Interviewer: The target is a CYTH domain-containing protein from Oscillospiraceae: MEIERRWLVDRWPDLTPNTVLEMDQGYFAVRPAIRIRRETVVGGSTAYVLCFKGKGGLVREEIELELTSDHYHRLKAMLNKPMIQKEQRRFSLPGGLTLEVNSVDPQLDTGFFYAEVEFPDEASARSWTPGGELASYLSHEVTGQPGESMAAYWERTRT

The starting design is a 90-residue minibinder: HDDDDAYRRQERIVNGIADVMEDAARRELGASARGLSMSVRDGYLYYDNGRRSIRYRFDSFQDVYYFLADNARRIVDGEDDDDLRFRRHR

In silico complex, binder last:
Amino acid sequence: MEIERRWLVDRWPDLTPNTVLEMDQGYFAVRPAIRIRRETVVGGSTAYVLCFKGKGGLVREEIELELTSDHYHRLKAMLNKPMIQKEQRRFSLPGGLTLEVNSVDPQLDTGFFYAEVEFPDEASARSWTPGGELASYLSHEVTGQPGESMAAYWERTRT
Amino acid sequence: HDDDDAYRRQERIVNGIADVMEDAARRELGASARGLSMSVRDGYLYYDNGRRSIRYRFDSFQDVYYFLADNARRIVDGEDDDDLRFRRHR
């Protein structure tokens, strides 16, 4: 199970990231979402993932399978569409939470930013509010809105 | 014809995903996964986990994608095939 809240943002936050990732991803299906993704930690290692995501807003089922590089590249070749390019920066928040901010397709006119926070349980997710300077930064919440998923973005930008 | 090409491309994609899922199950289950296979051909999904064989007729690849997503954990964990979920057409 994955429990997360999502916001549209328009820039990187004024914080120092603890992790920076370069990613590309693409979808074989968008309803349900079936996705492959390459994740490279800047200065670190690369992982490849096949992901199945269930329906949902705040709470959604998620199953991830680790892929070898060979499996990833074979599946990517079958997809044969421009992958979404994404940079993710991770920032520590109080209470052991992490803010993830994503820059999506910055080289394209469709490019945008979004932020997420993942929670350990539904109660903590529903009760949490951004504190201090984060309140204005995280003011446009889109959790669970159908058109605001990366799968929806893939569908409308990769025809 | 273009419709046949698109159909065969979808078939190849689903079988590629199935192959990856089989490999993942073998890594997690070892000997317990030795009978596991899954494939799609000519409107049928074939699933075999070494204890049962299932042949499921589907009308669209959308049905197959739902099957994969609804059952991904069960397939990889080698759970009983009685627990597999199939979405009926309408």
């Amino acid at each position: 199970m994955e429990i997360e809240r999502r916001w549209l943002v328009d820039r990187w936050p004024d914080l120092t990231p603890n992790t920076v990732l370069e990613m590309d991803q693409g979808y074989f299906a968008v309803r349900p979402a079936i996705r492959i993704r390459r994740e490279t930690v800047v200065g670190g290692s690369t992982a490849y993932v096949l992901c199945f995501k269930g329906k949902g807003g705040l709470v959604r089922e998620e199953i991830e399978l680790e892929l070898t590089s060979d499996h990833y590249h074979r599946l990517k070749a079958m997809l044969n569409k421009p992958m979404i390019q994404k940079e993710q920066r991770r920032f520590s928040l109080p209470g052991g939470l992490t803010l993830e901010v994503n820059s999506v397709d910055p080289q394209l006119d469709t490019g945008f930013f979004y932020a997420e926070v993942e929670f350990p349980d539904e109660a903590s997710a529903r009760s949490w509010t951004p504190g201090g300077e984060l309140a204005s930064y995280l003011s446009h919440e889109v959790t669970g809105q159908p058109g605001e998923s990366m799968a929806a973005y893939w569908e409308r930008t990769r025809t | 014809h273009d419709d046949d090409d698109a159909y065969r491309r979808q078939e190849r994609i689903v079988n590629g995903i199935a192959d990856v899922m089989e490999d993942a199950a073998r890594r997690e289950l070892g000997a317990s996964a030795r009978g596991l296979s899954m494939s799609v051909r000519d409107g049928y999904l074939y699933y075999d986990n070494g204890r049962r064989s299932i042949r499921y007729r589907f009308d669209s690849f959308q049905d197959v994608y739902y099957f994969l997503a609804d059952n991904a954990r069960r397939i990889v964990d080698g759970e009983d095939d009685d627990d597999l979920r199939f979405r009926r057409h309408r």

Where do they meet?

Designer: Two binder helices face target strands carrying F28, I34, F52 and L65, a loop with R31 and P32, and a helix bearing H71, R74, L75 and M78. All structures and binding outcomes here are computed, not measured.

Interviewer: What does I17A/L68R/A69Q/A72L do across the two helices?

Designer: It gives a large predicted loss. Originally I17, A69 and A72 rest against the target's F28, P32 and F52 respectively, while L68 grazes its I34. The variant has no reliable placement, so a cavity at 17 or buried charge at 68 is only a guess.

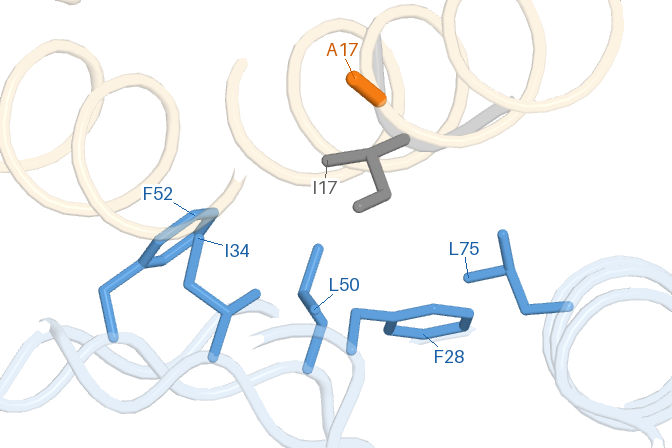
I17A overlaid on the earlier pose near target F28 and F52, with the old side chain gray, the new orange and target residues blue. Each close-up shows one of several predicted models, with close polar atoms joined by dashes; only those that persist from model to model count as bonds in the text.

Interviewer: And I17K/Y65F?

Designer: It ranks far below the start, with no dependable pose. Lysine puts charge where I17 met the target's F28, and phenylalanine removes a hydroxyl from the ring lying against its A29, P32 and I34. Either could matter.

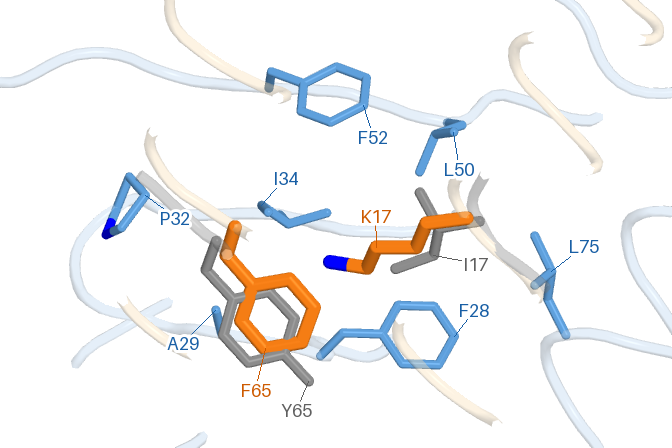
I17K/Y65F overlaid on the earlier pose, with target F28, P32 and I34.

Interviewer: What about Q62E, in the second helix?

Designer: Predicted affinity is essentially unchanged, so the start stays. Glutamine hydrogen-bonds to the backbone of target R31, whereas glutamate only brushes that residue, suggesting the bond contributes little.

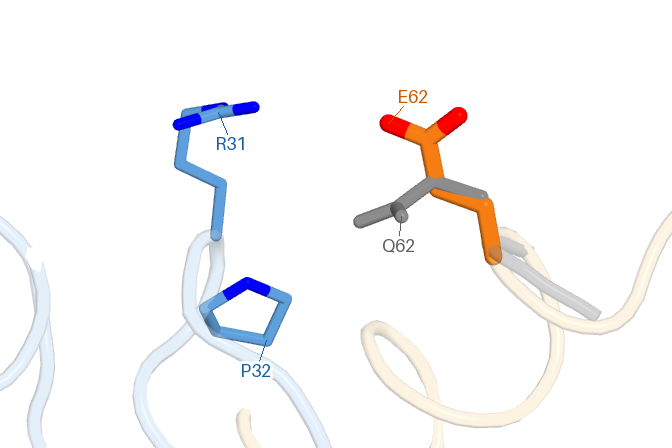
Q62E beside target R31 and P32.

Interviewer: How does R27G/Y65E/L68V/A72G fare?

Designer: By the model, it is far less likely to bind. It removes the arginine bonded to the backbone of target E66 and the ring against target P32, and glycines may loosen both helices. The new contacts are too uncertain to assign blame.

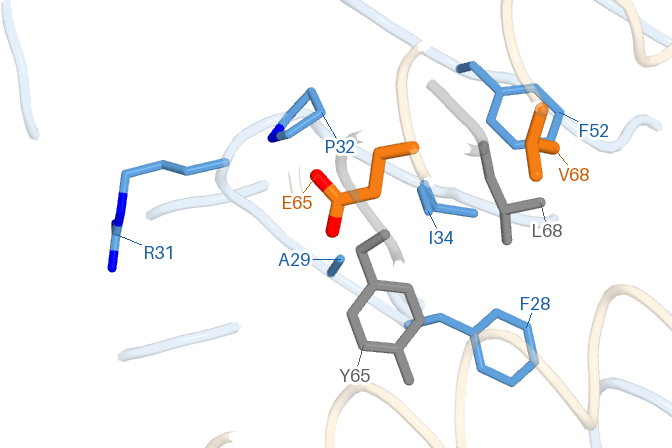
Y65E and L68V near target P32, I34 and F52.

Interviewer: And I17R/R27E, both in the first helix?

Designer: This is expected to reduce affinity sharply, and no trustworthy pose emerges. Arginine may suit the target's nonpolar F28 poorly, while glutamate at 27 could repel its E66.

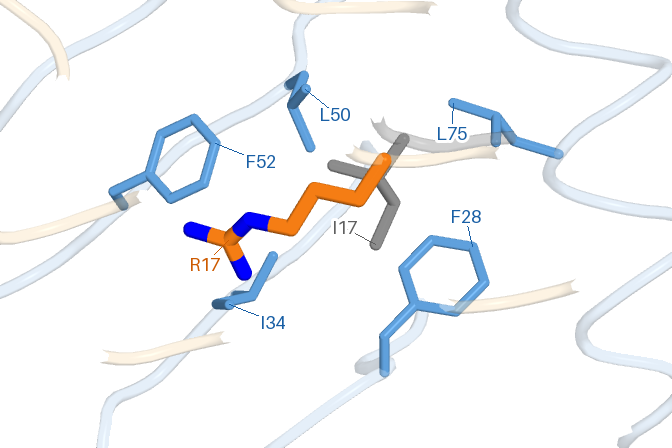
I17R overlaid on the earlier pose, with target F28, L50 and F52.

Interviewer: What comes of D19E/D82R?

Designer: A predicted gain, and both mutations carry forward. D19 had no stable contact, but the longer E19 reaches from the first helix to the target's H71 and forms a salt bridge with its R74. Binder I13 also picks up target M78, although D23 loses its packing against target H71. Loop position 82 has no lasting contact either way, but its effect isn't separated.

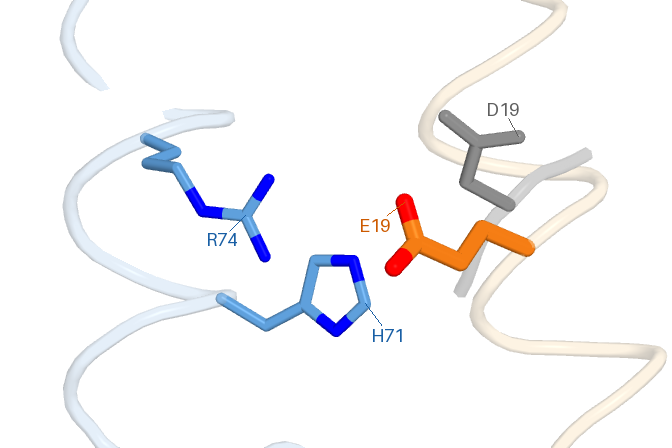
D19E with target H71 and R74.

Interviewer: How about I13L/M21W, in the first helix?

Designer: It ranks far lower than the best design so far. L13 keeps the target's F28 and M78, and W21 adds its L65 to F52. However, binder I17 loses target F52, and V20 loses target L50 and L67. Perhaps the bulky tryptophan displaces its neighbours.

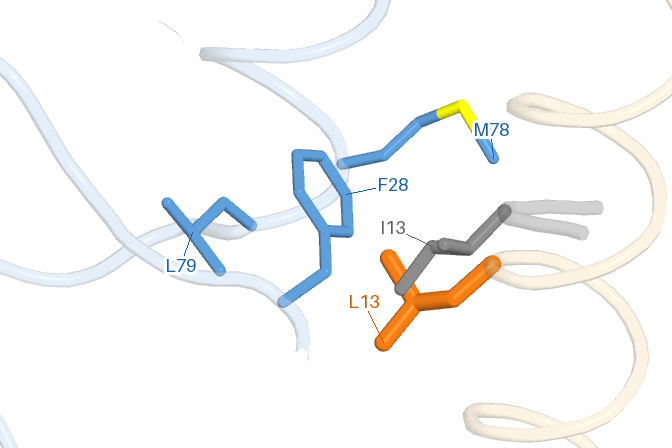
I13L near target F28, M78 and L79.

Interviewer: And V20I alone?

Designer: That is a predicted loss. Valine sits among the target's L50, L65, L67 and H71, whereas isoleucine meets its H71 and L75. The extra carbon apparently doesn't fit, shifting the first helix off the target's strands.

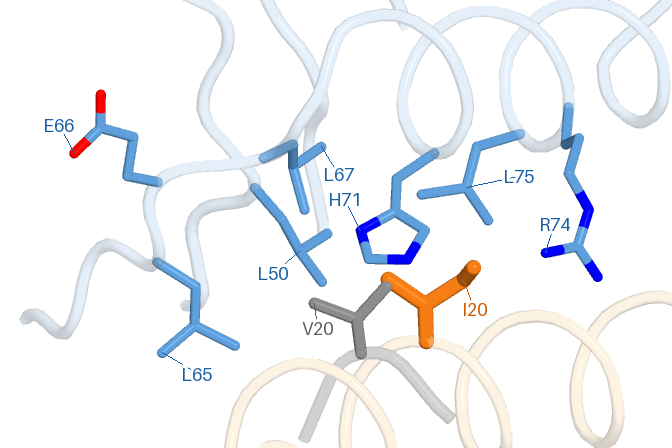
V20I among target L50, L67, H71 and L75.

Interviewer: What does R27N/Y65I give?

Designer: A design much less likely to bind, by the model. R27 only skimmed target E66, and asparagine finds no stable partner. Y65 covered the target's F28, A29 and I34, but isoleucine retains just I34, so losing the broad ring is a plausible cause.

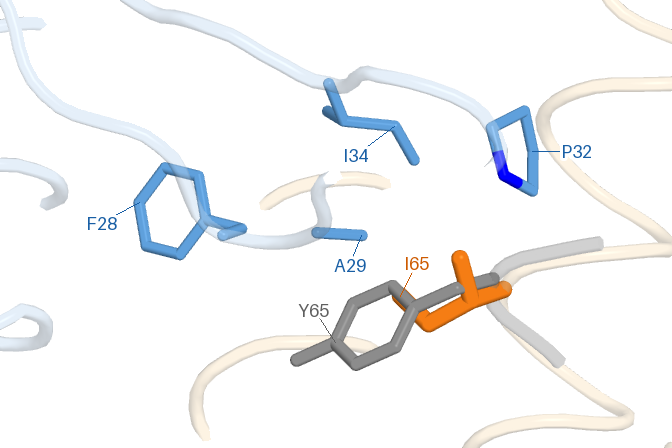
Y65I with target F28, A29 and I34.

Interviewer: What about G16L, in the first helix?

Designer: It is expected to enhance affinity and joins the best design so far. Glycine scarcely reached target L75, while leucine lies against the target's H71, R74 and L75. Filling that space, and perhaps steadying the helix, seems to outweigh losing E19's salt bridge and I17's contact with target F28.

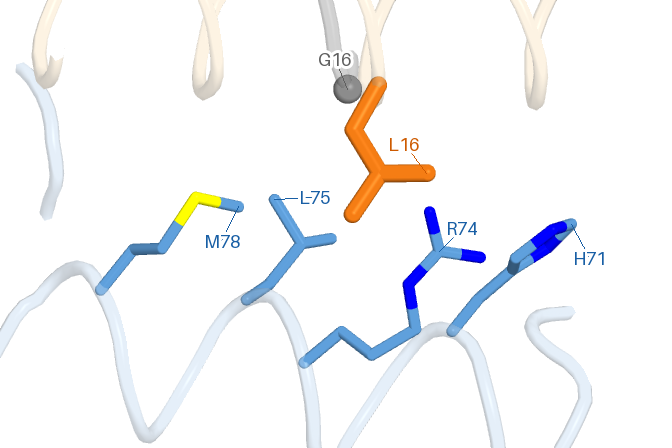
G16L beside target H71, R74, L75 and M78.

Interviewer: And L16G/V20A/Y65F/A72P?

Designer: It ranks lower. Glycine surrenders leucine's packing, A20 keeps only target H71, F65 loses target F28, and P72 loses target F52. Proline may also distort the second helix, but no single cause is isolated.

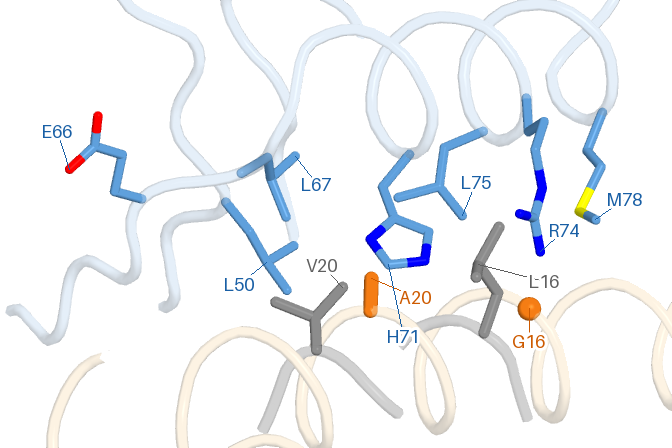
L16G and V20A near target L50, H71 and L75.

Interviewer: How does V20F/Q62Y do?

Designer: The predicted loss is large. Y62, like glutamine, only grazes target R31. F20 trades the target's L50, L65 and L67 for its R74 and L75, echoing isoleucine and suggesting the ring is too big for valine's niche.

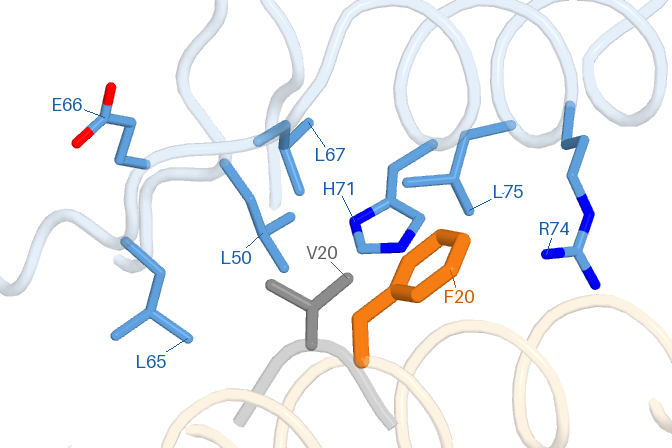
V20F among target L50, L67, H71 and R74.

Interviewer: And G35D, in a binder loop?

Designer: It ranks about level and isn't kept. Neither residue holds a contact with the target, and the packing shifts elsewhere have no evident net effect.

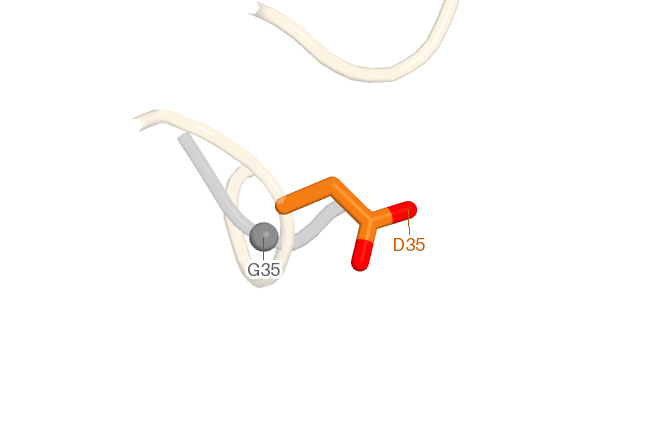
G35D, with no target residue close enough to draw.

Interviewer: What happens with M21V/E28K/A69Q/D81P?

Designer: It ranks higher, becoming the best design so far. Q69 keeps alanine's contact with target P32, gives up target I34 and hydrogen-bonds to the backbone of target K53. V21 retains target L65 but not F52, while positions 28 and 81 remain without stable contacts. E19's salt bridge also returns. The new hydrogen bond may help, though the credit belongs to the whole set.

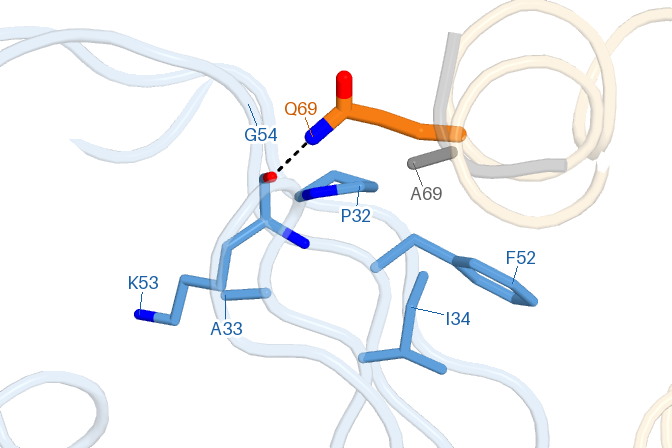
A69Q with target P32, F52 and K53.

Interviewer: And Q10N/E19D, in the first helix?

Designer: Expected affinity hardly moves, so neither is adopted. Position 10 has no lasting contact before or after, and the shorter D19 loses the target's H71 and R74. The contacts don't explain why that costs so little, which cautions against crediting E19 alone for the earlier gain.

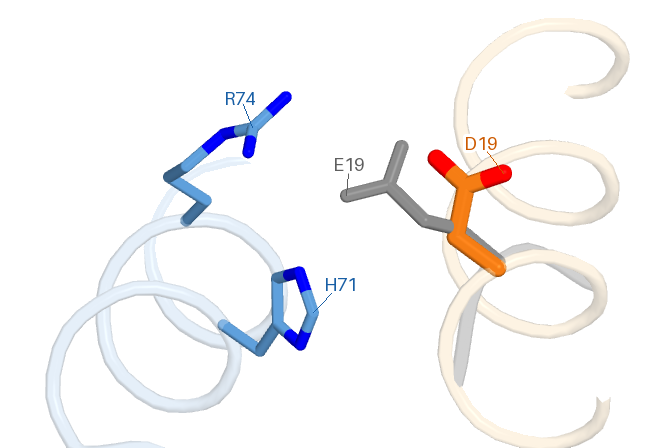
E19D beside target H71 and R74.

Interviewer: Which design is best overall?

Designer: The one carrying G16L/D19E/M21V/E28K/A69Q/D81P/D82R, which ranks far above the start and has a confidently predicted interface: HDDDDAYRRQERIVNLIAEVVEDAARRKLGASARGLSMSVRDGYLYYDNGRRSIRYRFDSFQDVYYFLQDNARRIVDGEDPRDLRFRRHR

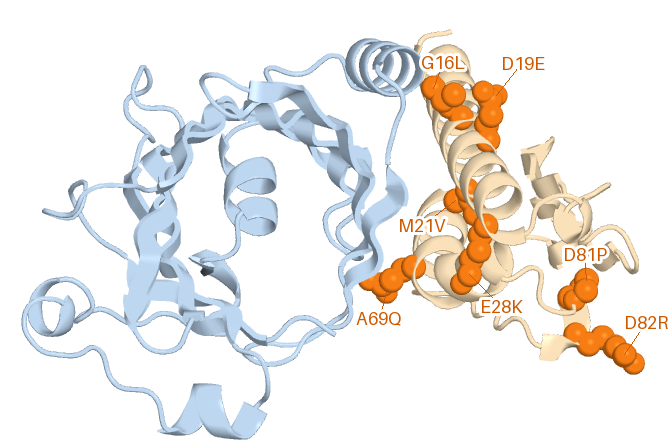
The final complex, with the target pale blue, the binder pale orange and side chains that differ from the start as orange spheres.

Interviewer: So what does this target want from a binder?

Designer: The predictions favor closely fitted nonpolar side chains along the first helix. Single mutations support leucine at 16, against the target's helix, and valine at 20, among its L50, L65, L67 and H71. Beside them, I13 and I17 cover the target's F28 and F52.

On the second helix, the favored design spreads Y65 over the target's F28, A29, P32 and I34, with L68 and A72 against its F52. Polar groups on Q62, Y66, Q69 and R73 bond to target backbone, and R73 pairs with target E61. The Q62 bond and E19's salt bridge appear dispensable.

The predictions argue against extra bulk at 20. Less certainly, because those mutations came in groups, they also discourage charge or a tiny side chain at 17, tryptophan at 21, replacing Y65, and swapping A72 for leucine, glycine or proline.